Substitutions in a minibinder against a putative Leptospira acetyltransferase

The target is a putative acetyltransferase from Leptospira.

Target sequence: MEPNFKIRQVTTHDSQSQLCMDSLWDEIQTRYEFQAPNPMLFSDFLPPQGKFFIAEEIGTNVAMGSAAYTKFSDKECELDVVYVFPKFRNKKVATFLLSELEQQSKIDGFTTMILRAGKPQEEALHFYKNFGFNEIPKFGKWVSDPTAICFEKKIK

Starting binder sequence: SVEDIDDLSDEVLAIAFSIIEEILPEFKGRGIPLEEMVAELKKRLRERGIDLSDEVLKQVIYRFFGYT

Here is the predicted structure of the unmutated complex.
Amino acid sequence: MEPNFKIRQVTTHDSQSQLCMDSLWDEIQTRYEFQAPNPMLFSDFLPPQGKFFIAEEIGTNVAMGSAAYTKFSDKECELDVVYVFPKFRNKKVATFLLSELEQQSKIDGFTTMILRAGKPQEEALHFYKNFGFNEIPKFGKWVSDPTAICFEKKIK
Amino acid sequence: SVEDIDDLSDEVLAIAFSIIEEILPEFKGRGIPLEEMVAELKKRLRERGIDLSDEVLKQVIYRFFGYT
């Protein structure tokens, strides 16, 4: 069955990409009962540093979710900003977003996707494992984070 | 002096993250603001002989949540 949405790359900062990042940050603040200005910078996810994608509902162009990746090394890209608005959950939006990111990562010459998930994010941990990620030792800036659980998926 | 989170030792960063894990549940139901978290983290690190600037502490807190 075809999904009722499509995936679009965002190449310039716009209100939909900002809404996705702000909504993710709002969920983090609610989950941890913590309040701070949103630290996410859209420019970190533009070429050449990375790519940013939005799932949009067909017909309305309403944003349903986001996912991005950044270059970690010549062969590794790191996933970030993975978010689906609550009313669009259970429609495989995250699966299609990550499938698009995987395809684009291969085109960009990456052989491995990596990511960090926090321990309180149990739903995300199950999702990544079901998508084919495997747990690995912590990498980069996450080495010292006791709450981080790191994953990789070989894509070549 | 330390001006950036990336100049911290892995041991210092791990201690700081452990302290954040202790602080958050103590303020459950209130929603601790960033400035209060910085003050509390700074106090507890000083008890362990670690003195970090407010700017570095903000970076540490954001890193804990997966940013910066």
């Amino acid at each position: 069955m075809e999904p009722n949405f499509k995936i679009r790359q965002v190449t310039t900062h716009d209100s939909q990409s900002q809404l996705c990042m702000d909504s993710l940050w709002d969920e983090i603040q609610t989950r941890y009962e913590f309040q701070a200005p949103n630290p996410m910078l859209f420019s970190d996810f533009l070429p050449p540093q990375g790519k940013f994608f939005i799932a949009e509902e067909i017909g309305t162009n309403v944003a349903m979710g986001s996912a991005a990746y950044t270059k970690f090394s010549d062969k590794e890209c790191e996933l970030d900003v993975v978010y689906v608005f609550p009313k669009f959950r259970n429609k495989k939006v995250a699966t299609f977003l990550l499938s698009e990111l995987e395809q684009q990562s291969k085109i960009d010459g990456f052989t491995t996707m990596i990511l960090r998930a926090g321990k309180p994010q149990e739903e995300a941990l199950h999702f990544y494992k079901n998508f084919g990620f495997n747990e690995i030792p912590k990498f980069g800036k996450w080495v010292s984070d006791p709450t981080a659980i790191c994953f990789e998926k070989k894509i070549k | 002096s330390v001006e950036d989170i990336d100049d911290l030792s892995d041991e210092v960063l791990a201690i700081a993250f452990s302290i954040i894990e202790e602080i958050l549940p103590e303020f459950k139901g209130r929603g601790i603001p960033l400035e209060e978290m910085v003050a509390e983290l700074k106090k507890r690190l000083r008890e362990r002989g670690i003195d970090l600037s407010d700017e570095v502490l903000k970076q540490v807190i954001y890193r804990f949540f997966g940013y910066t």

All structures and binding effects described here are computed predictions, not measurements.

Problem: What does F64P do in the binder's third helix?

Solution: The variant scores below the parent, which stays. F64 lies against target T147 and hydrogen bonds through its backbone to target R116. With proline, no reliable binding arrangement emerges, perhaps because proline lacks a backbone NH and strains the helix.

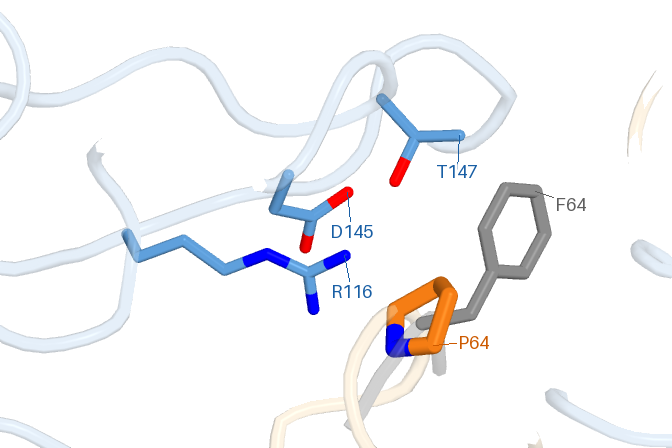
F64P near target R116, D145 and T147, with the old side chain gray, the new one orange and target residues blue. These views use one predicted model apiece and draw its polar contacts as dashes; only those that persist from model to model count as bonds in the text.

Problem: How does the binder fare with A14V in its first helix and Y67V in its tail?

Solution: This variant scores above the parent and replaces it, so both substitutions carry forward. A14 only grazes target S144, whereas valine rests against it. V67 keeps the tyrosine's contacts with target W25, P39 and M40 but loses I28, and binder T68 now reaches target P39. A closer fit at either site could account for the gain.

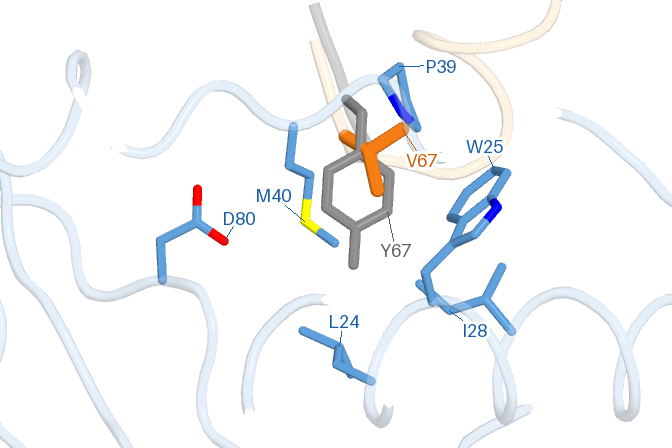
Y67V beside target W25, I28, P39 and M40.

Problem: What follows from E21D in the first helix and R63K in the third?

Solution: The pair scores far below the parent. D21 trades contact with target T147 for a salt bridge to target K119. R63 lies against target K141 and W142, despite sharing a positive charge with K141, while K63 has only a backbone hydrogen bond to target R116. The lost packing may outweigh the new polar contacts.

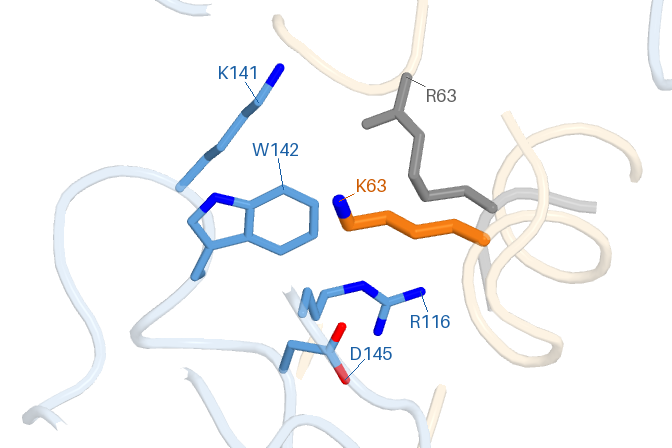
R63K with target R116, K141, W142 and D145.

Problem: What happens with R30K in the binder's loop and Y62F in its third helix?

Solution: The result scores below the parent. Either residue at binder position 30 only brushes target E33 and Q35. F62 keeps the ring contacts with target W25, A36 and P39 and adds F34, but has no hydroxyl to bond to the backbone of target P37. That missing bond is a plausible cause, though the substitutions are not tested separately.

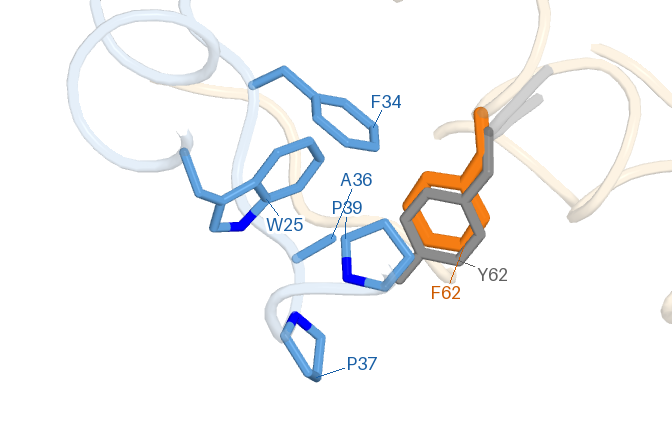
Y62F among target W25, F34, A36, P37 and P39.

Problem: How does L24F in the first helix compare?

Solution: It scores far below the parent. Binder L24 hardly reaches target Y32, while phenylalanine presses against it. The added contact does not explain the drop, but the larger ring might disturb the binder's own packing.

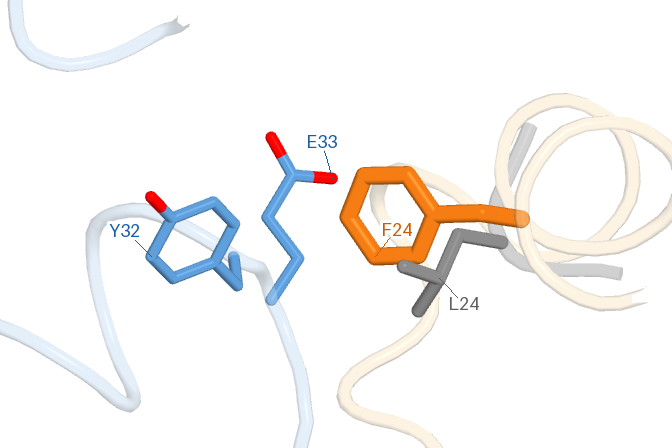
L24F next to target Y32 and E33.

Problem: What comes of K28D in the loop and L34M in the second helix?

Solution: Together they score far below the parent. Binder position 28 stays at the fringe of target E33, though its charge now matches the glutamate's. M34 retains the backbone hydrogen bond with target Q35 and the contact with A36, but loses leucine's contact with target F34. Charge repulsion, poorer packing or both could be responsible.

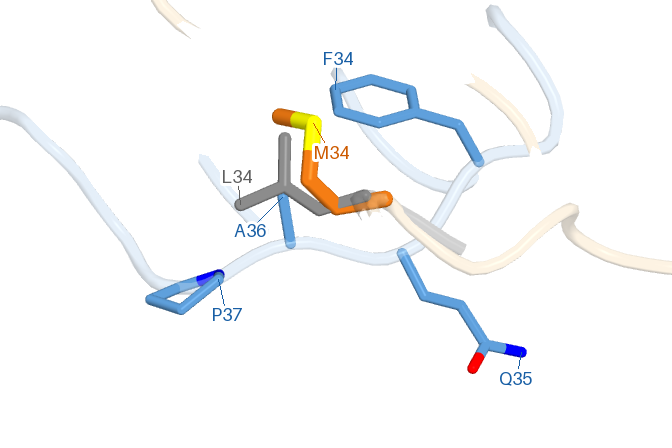
L34M beside target F34, Q35, A36 and P37.

Problem: How do the neighboring loop substitutions G31A and I32L fare?

Solution: The variant scores below the parent. A31 settles against target Q35, which glycine scarcely meets. L32 preserves the backbone pairing with target E33 and Q35, but loses isoleucine's packing on target F34 and a further hydrogen bond to Q35. Either substitution might unsettle the loop.

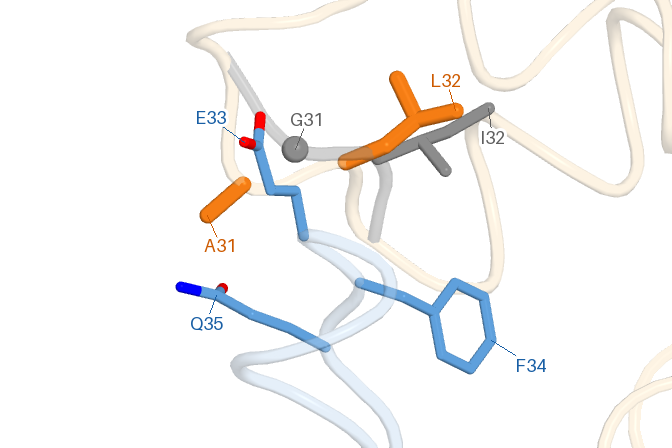
I32L and G31A alongside target E33, F34 and Q35.

Problem: What does G31D do alone?

Solution: The parent scores above this variant. Aspartate touches target Q35 and hydrogen bonds to it, so the new contacts do not explain the decline. Since both variants replacing G31 fall behind, the loop may need glycine's backbone freedom.

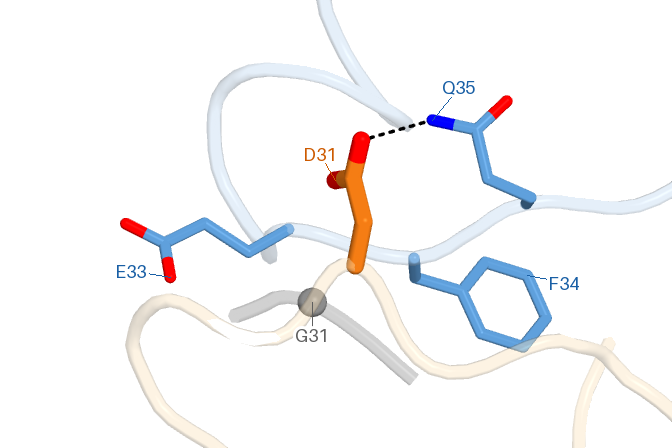
G31D near target E33, F34 and Q35.

Problem: What is the effect of L13K and L34K, in the first and second helices?

Solution: The variant scores far below the parent. L13 normally meets target S144, while L34 covers target F34 and A36 and pairs with the Q35 backbone. With both lysines, the complex has no dependable predicted arrangement. Burying charge where leucines pack is probably costly, though the share of each site is unknown.

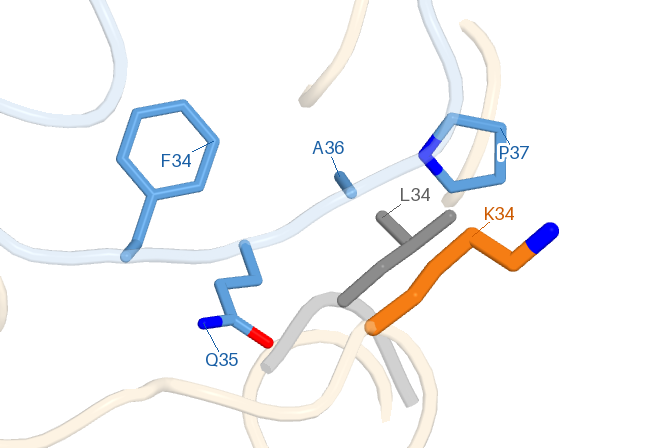
L34K with target F34, Q35, A36 and P37.

Problem: How does I32V in the loop turn out?

Solution: It scores below the parent. Valine keeps the backbone pairing with target Q35 but loses that with E33, along with the contact with target F34. Binder L24 and K28 gain contacts with target Y32 and E33, respectively. Isoleucine's extra carbon may help seat the loop against the aromatic ring.

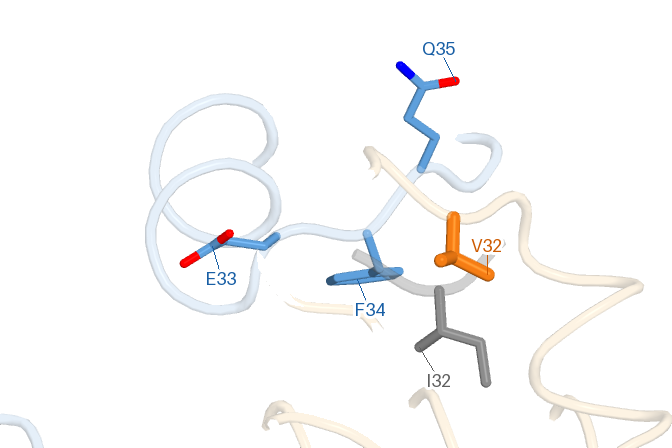
I32V beside target E33, F34 and Q35.

Problem: What happens when F27R, in the first helix, accompanies I32L?

Solution: This combination scores below the parent. Arginine, like phenylalanine, only skims target E33. Here L32 keeps both the backbone pairing and the packing on target F34, losing just the additional hydrogen bond to Q35. Every variant replacing I32 trails, which suggests its shape matters, but F27R could also contribute.

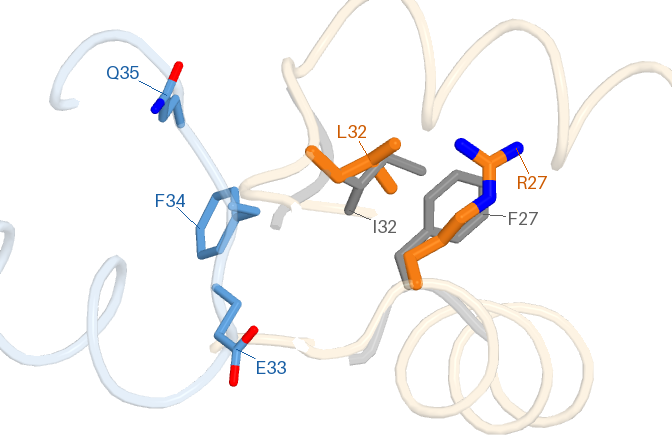
I32L and F27R near target E33, F34 and Q35.

Problem: Where does F17L in the first helix leave the design?

Solution: It scores about level with the parent, which is retained. Leucine still covers target D145 and P146 but no longer reaches S144. A sizable nonpolar side chain seems sufficient here, even without a ring.

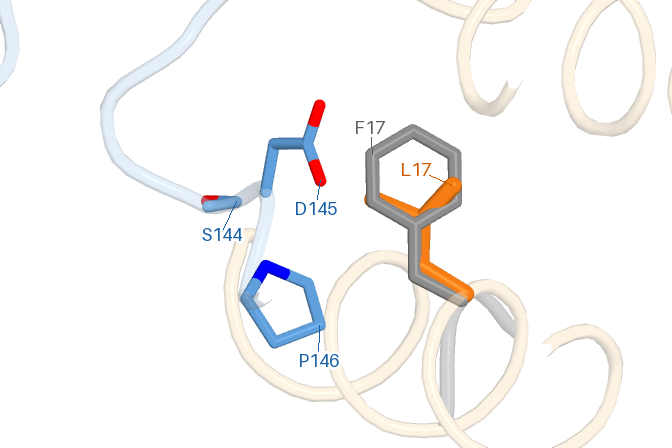
F17L facing target S144, D145 and P146.

Problem: What results from L13F in the first helix with K28S in the loop?

Solution: The two score below the parent. F13 meets target S144 as leucine does, and S28, like lysine, has little contact with target E33. Binder R63 also ceases to sit near the like charge of target K141. These contacts offer no clear reason for the decline.

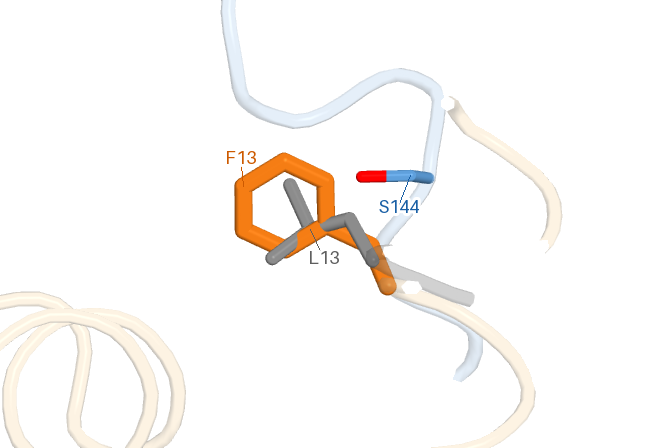
L13F next to target S144.

Problem: What does I61L do in the third helix?

Solution: The variant scores far below the parent. I61 rests on target F34, but leucine has no lasting target contact. Binder I32 also loses target F34 and its backbone pairing with E33, and binder F65 loses target I28, although binder K28 gains contact with target E33. Moving one methyl branch appears to loosen a whole hydrophobic cluster.

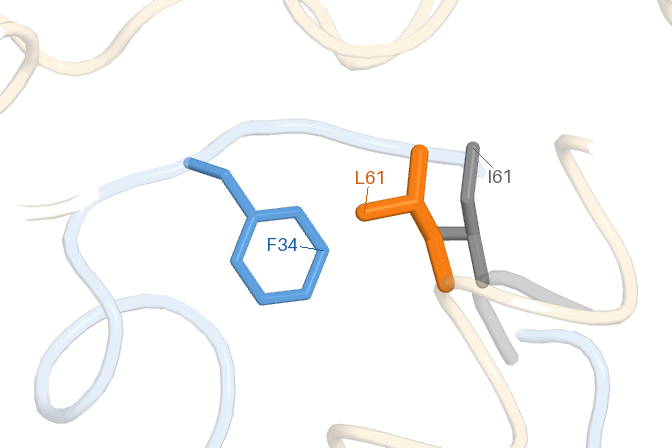
I61L beside target F34.

Problem: How does F65K, in the same helix, fare?

Solution: It scores far below the parent. F65 nestles among target I28, Y32 and F34, and with lysine no convincing bound structure is predicted. A flexible, charged side chain is probably a poor match for this largely nonpolar patch.

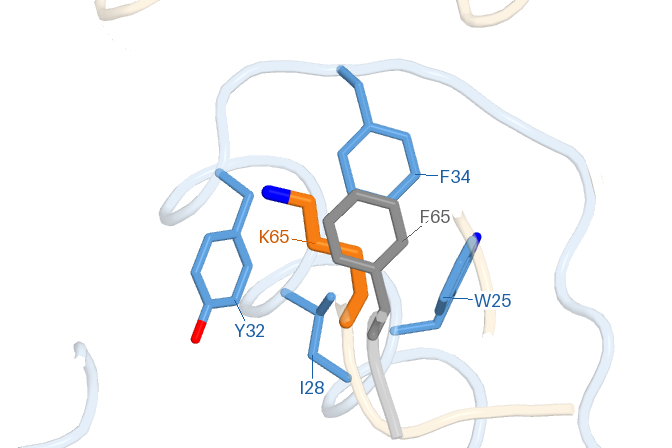
F65K among target W25, I28, Y32 and F34.

Problem: What follows from P33V in the binder's loop?

Solution: This variant scores far above the parent and takes its place. Proline only grazes target Q35, and valine only grazes F34 and Q35, so direct contact hardly explains the gain. Removing proline's constraint may let the flanking binder residues, I32 and L34, pair more comfortably with the target backbone.

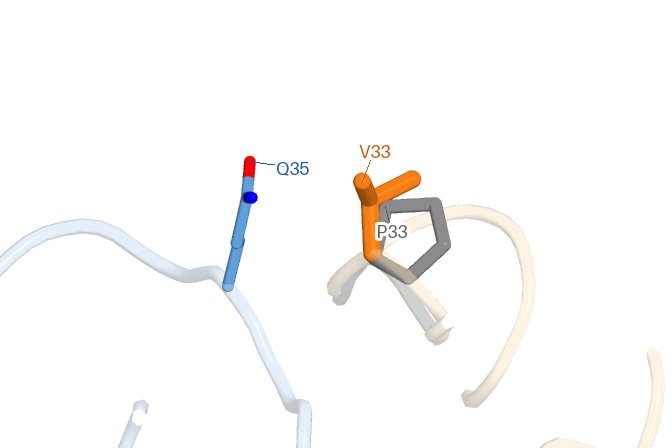
P33V near target Q35.

The best design carries A14V, Y67V and P33V, scores far above the start and has a confidently predicted interface.

Final binder sequence: SVEDIDDLSDEVLVIAFSIIEEILPEFKGRGIVLEEMVAELKKRLRERGIDLSDEVLKQVIYRFFGVT

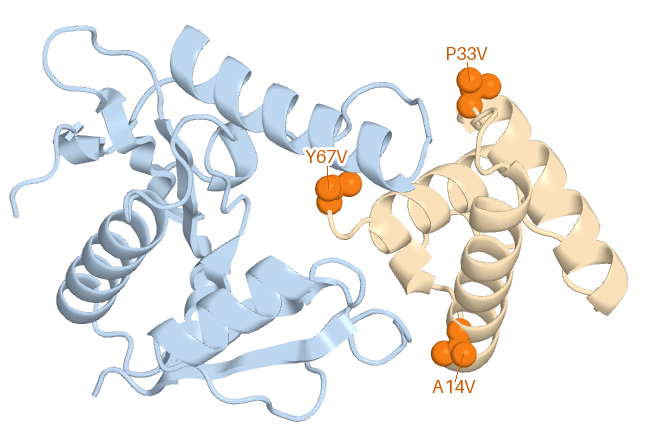
The whole final complex, with the target pale blue, the binder pale orange and side chains that differ from the start as orange spheres.

The predictions favor a closely fitted hydrophobic cluster around target F34, formed by binder I32, L34, M37, I61 and F65, with F65 also covering target I28 and Y32. Shape appears to count, with isoleucine preferred at binder positions 32 and 61. Backbone hydrogen bonds from binder I32 and L34 to the target's E33 to Q35 stretch flank this cluster, and the loop does best with glycine at 31 and valine at 33.

Target W25 and P39 are met by binder V67 and Y62, whose hydroxyl bonds to the target P37 backbone. Along target S144 to T147, the favored design places nonpolar L13, V14, F17 and F64, with leucine tolerated at 17, and D10 hydrogen bonds to target S144. Binder R63 stays against target K141 and W142.

The predictions argue against proline at binder position 64, phenylalanine at 24 and lysine in the hydrophobic cluster. An added contact or salt bridge does not by itself ensure better predicted binding.